# Mutations in a nanobody designed against an Asaia lysozyme inhibitor domain

A lone histidine sits on a β-strand in the site considered here, among tyrosines, acidic side chains and loops rich in small residues. The target is a C-type lysozyme inhibitor domain-containing protein from Asaia, possibly one domain of it, and the binder is a nanobody (VHH). All structures and changes in binding are computational predictions, not laboratory measurements.

Target sequence: MIRKLTGAAIALTAMTAVASAHAETGDSLSIPLSSSTDIHRQTVSYNCKAKKGASSARLRAVLPEKIVKVSYINAGDISLAVLPVDGKTQIFTDVIAASGAKYAAAEYVWWSKGDDAMFSSEMDASAMLTCHEIKG

Starting nanobody: QVQLQESGGGLVQAGGSLRLSCAASGTNVRLGRAGWYRQAPGKERELVAGIRLSGSAYYADSVKSRFTISRDNAKNTVYLQMNSLKPEDTAVYYCAARTISRPFGFYWGQGTQVTVSS

Nanobody numbering is sequential rather than by an antibody scheme. Each candidate is made from, and compared with, the best design so far. The starting design cannot be placed reliably on the target.

## R102S

R102S, in the nanobody's CDR3, is predicted to bind more weakly. Serine removes a long, positively charged side chain, but neither version docks reliably, so no contact explains the result.

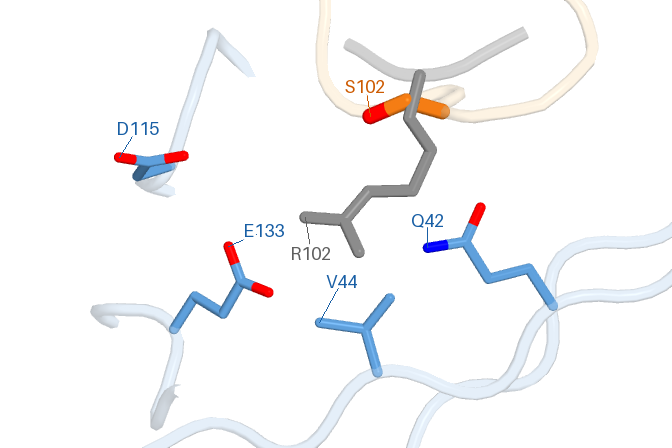
R102S near target Q42, V44, D115 and E133, with the old side chain gray, the new one orange and target residues blue. Dashes in these pictures mark polar contacts in a single prediction; only those that persist from model to model count as bonds in the text.

## P103K

P103K, one position further along CDR3, is computed to be unfavorable. Lysine frees the backbone from proline's ring and adds charge, yet the binding mode stays uncertain.

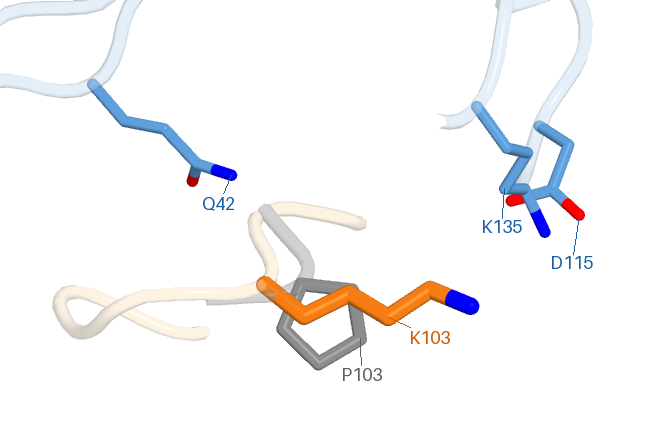
P103K near target Q42, D115 and K135, with the old binder overlaid on the new pose.

## R102G

The R102G candidate is a poorer predicted binder. Glycine removes the side chain and allows more flexibility, without yielding an interpretable interface.

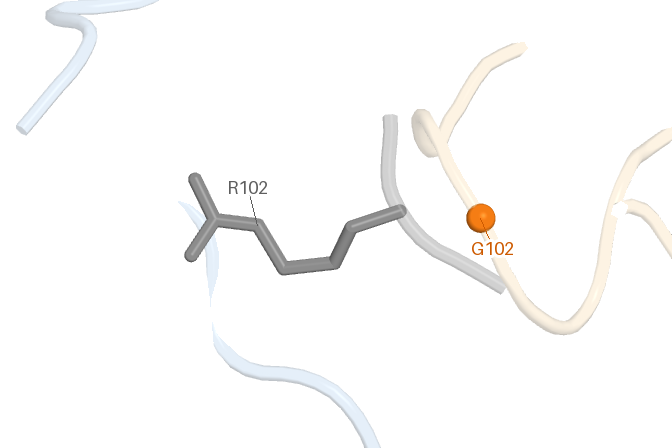
R102G, with the old binder overlaid on the new pose and no target residue close enough to draw.

## P103V

With P103V, predicted binding is weaker. Valine resembles proline in size and nonpolar character but lacks its ring. That constraint may matter, although there are no dependable contacts to confirm it.

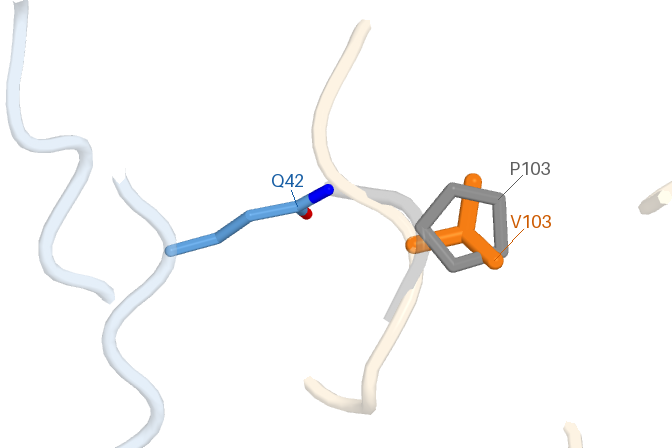
P103V near target Q42, with the old binder overlaid on the new pose.

## R52E

R52E, in CDR2, is computed to be unfavorable. A negative charge may be ill suited to a site with several acidic residues, but the nanobody's placement is unresolved before and after.

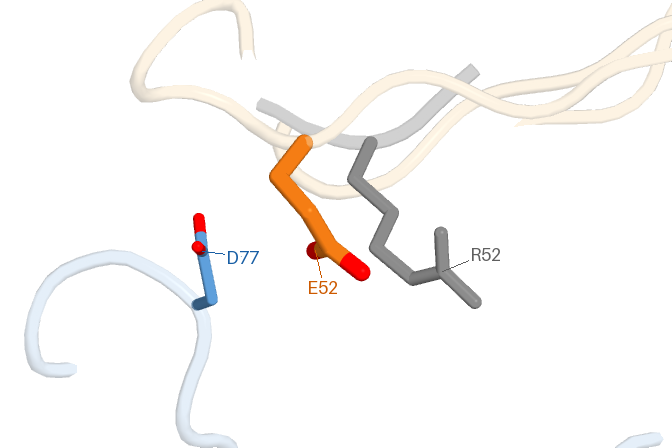
R52E near target D77.

## R102N

R102N is predicted to bind more weakly. Like serine and glycine, asparagine gives up arginine's length and charge, and the uncertain docking does not reveal whether either matters.

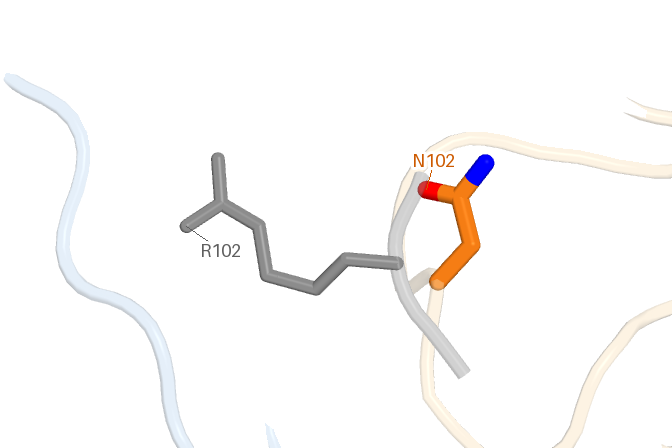
R102N, with the old binder overlaid on the new pose and no target residue within drawing range.

## I100Y

I100Y, in CDR3, gives a poorer predicted binder. An aromatic ring replaces a compact branched side chain, and neither has identifiable partners at this stage.

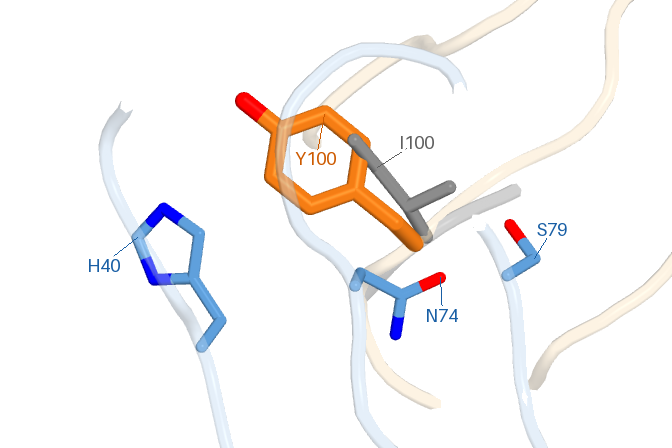
I100Y near target H40, N74 and S79.

## R33I

The CDR1 mutation R33I is computed to be unfavorable. Isoleucine cannot form arginine's salt bridges or side-chain hydrogen bonds, though no settled pose shows such a loss.

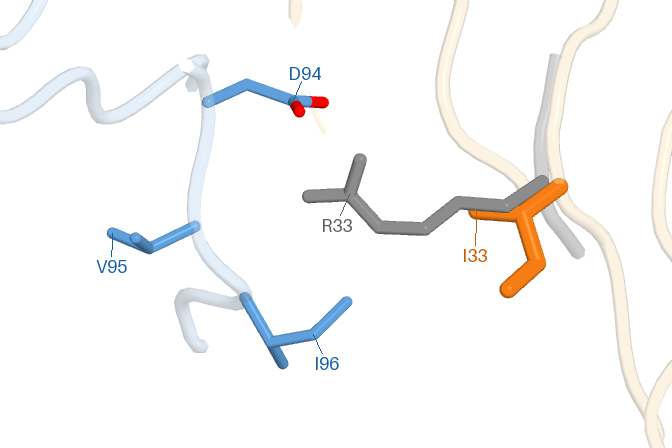
R33I near target D94, V95 and I96.

## S54P

S54P, in CDR2, weakens predicted binding. Proline removes both a hydroxyl and a backbone hydrogen-bond donor, but the interface remains too uncertain to assign a cause. The starting design is still the best so far.

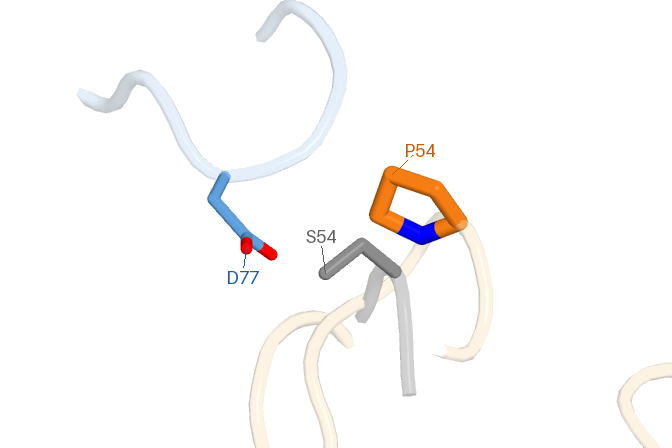
S54P near target D77.

## F106Q

F106Q, in CDR3, is predicted to bind more tightly and is carried forward. The nanobody now adopts a credible pose, in which Q106 rests against target A98 and forms a backbone-to-backbone hydrogen bond with target G100. That bond does not require a glutamine side chain. The inference is that a slimmer, flexible residue lets CDR3 approach this loop of small residues more closely than phenylalanine does.

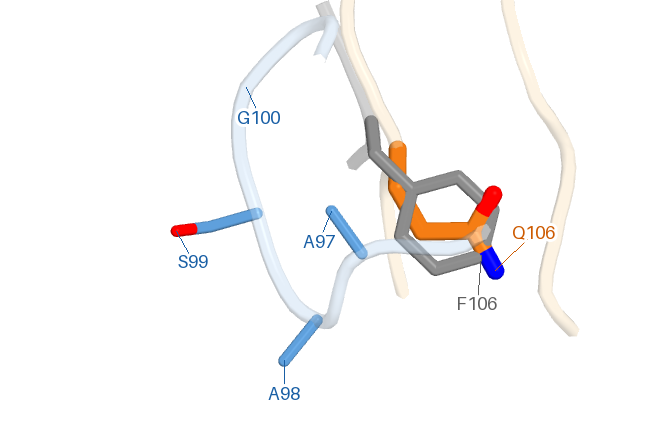
F106Q near target A97, A98, S99 and G100.

## S54Y+I100Y

S54Y+I100Y is predicted to bind much more weakly. Beforehand, nanobody S54 hydrogen-bonds to target D77 through both backbone and side chain, while nanobody I100 lies against target N74 and makes a backbone hydrogen bond to it. With the tyrosines, the defined pose is lost. Either ring could crowd these close contacts. I100Y alone is also computed to be unfavorable, but in the starting background, so the contributions cannot be separated.

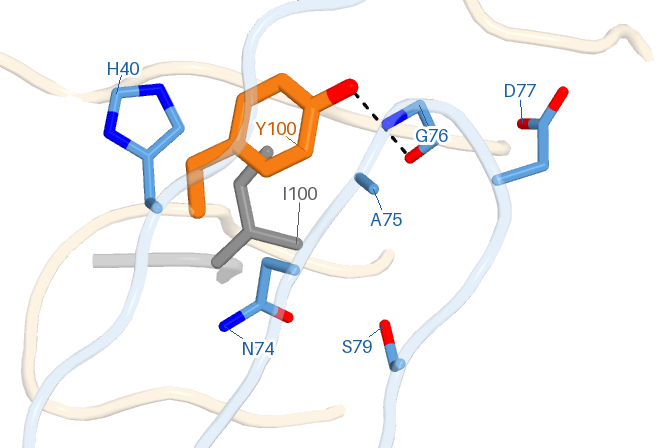
The I100Y mutation near target H40, N74, A75, G76, D77 and S79.

## R98W

R98W, in CDR3, is computed to be strongly unfavorable. Nanobody R98 forms a salt bridge with target D94 and a hydrogen bond to target Y103, and with tryptophan the nanobody no longer docks reliably. A rigid, neutral ring cannot pair with the aspartate as arginine does, which suggests that this charge pair anchors the interface.

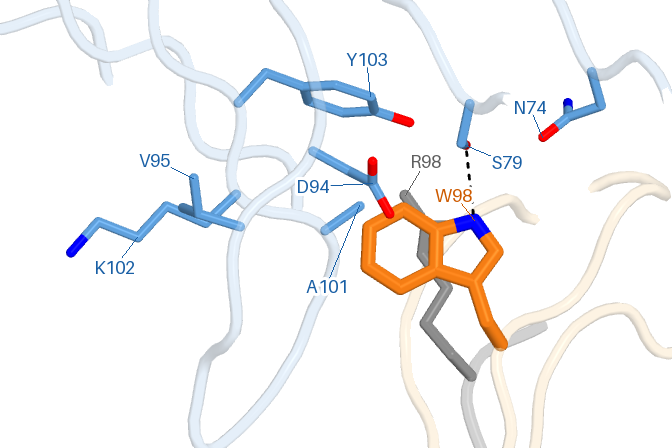
R98W near target N74, S79, D94, V95, A101, K102 and Y103.

## R98Y+F104L

The R98Y+F104L candidate is a far poorer predicted binder. It gives up the arginine that pairs with target D94 and shrinks the CDR3 phenylalanine that contacts target Y72, and no reliable pose remains. Loss of the salt bridge could suffice, as R98W suggests, so the effect of F104L is unknown. The best design so far still carries only F106Q.

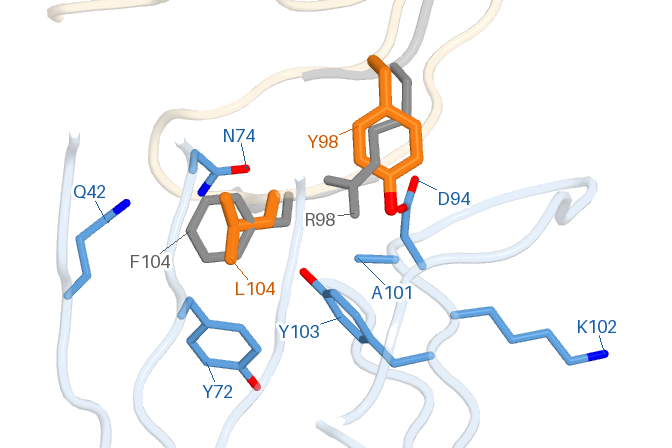
R98Y+F104L near target Q42, Y72, N74, D94, A101, K102 and Y103.

## S101Y+G105Y

With S101Y+G105Y, both in CDR3, the nanobody is predicted to bind much more tightly, and the pair is kept. Nanobody S101 has no consistent partner, and G105 only grazes target G100 and A101. In their place, Y101 packs against target H40 and Y105 against target G114. Aromatic rings plausibly suit both spots, since histidine offers a flat ring and glycine leaves its backbone accessible.

The pose also shifts. Nanobody R30 trades its contact with target H40 for a salt bridge with D38, and framework Y37 gains a hydrogen bond to the backbone of target A97 and a contact with A98. Nanobody R98 loses its hydrogen bond to target Y103, and I100 stops packing against target N74. Neither tyrosine is tested alone, so the gain belongs to the pair and the accompanying rearrangement.

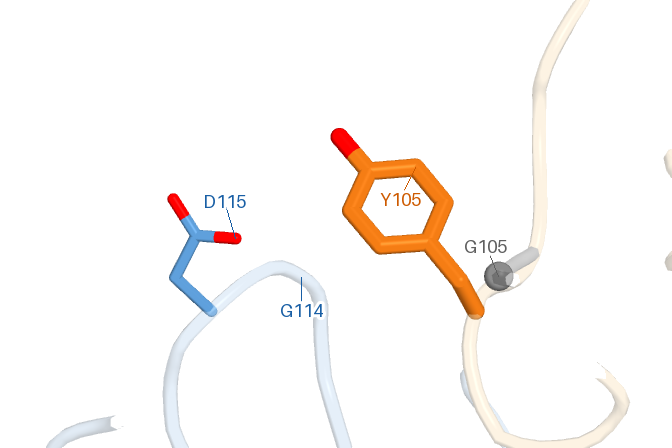
The G105Y mutation near target G114 and D115, with the old binder overlaid on the new pose.

## R52L

R52L, in CDR2, is computed to be favorable and is retained. Arginine here lies against target D77 without forming a salt bridge, and leucine preserves that packing. Meanwhile, nanobody R33 gains a hydrogen bond to the backbone of D77 and a contact with target D94. A shorter, neutral neighbor may leave R33 more room and less charge repulsion. R52E also removes the positive charge, but its weaker predicted binding in the starting background could reflect an acid placed beside D77.

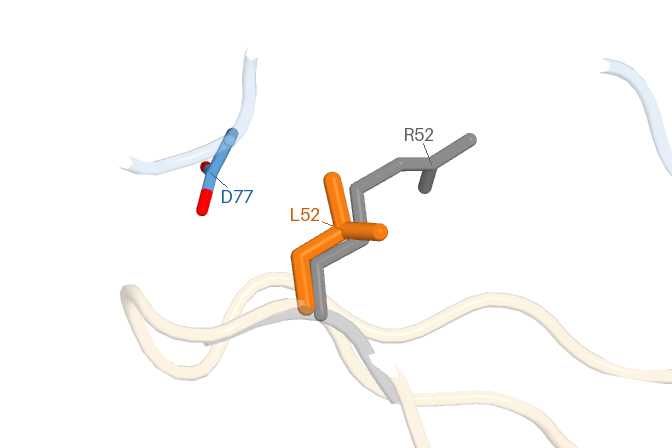
R52L near target D77.

## The resulting design

The best design overall carries R52L+S101Y+G105Y+F106Q. It is predicted to bind much more tightly than the starting nanobody, with moderate confidence in the modelled interface.

Final nanobody: QVQLQESGGGLVQAGGSLRLSCAASGTNVRLGRAGWYRQAPGKERELVAGILLSGSAYYADSVKSRFTISRDNAKNTVYLQMNSLKPEDTAVYYCAARTIYRPFYQYWGQGTQVTVSS

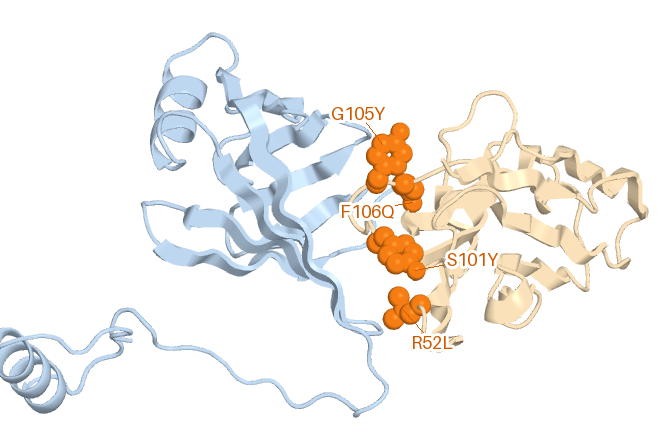
The final complex, with the target pale blue, the binder pale orange and side chains that differ from the start as orange spheres.

## What the predictions favor at this site

The predictions favor positive charge facing target D94, which forms salt bridges with nanobody R33 and R98. Beside target D77, they favor leucine at position 52 and keeping serine at 54, whose hydrogen bonds are joined by one from the backbone of nanobody L53.

CDR3 carries much of the remaining interface through aromatic and nonpolar side chains. Its I100 and Y101 cover target H40, P103 rests on target N74, F104 spans target Q42, V44 and Y72, and Y105 lies against target G114. Backbone hydrogen bonds tie CDR3 to target N74, Y103 and S112.

At the target loop from I96 to G100, the models prefer glutamine to phenylalanine at position 106, where it finally packs on G100 and hydrogen-bonds to its backbone. Nanobody Y37, Y58 and W108 cover target A98, I96 and S99, respectively.

The clearest change to avoid is an aromatic replacement for R98, followed by tyrosines at 54 and 100 together. The tested replacements of R33, R102 and P103, along with R52E, S54P and I100Y alone, are also disfavored, although that evidence comes from designs with no reliable pose.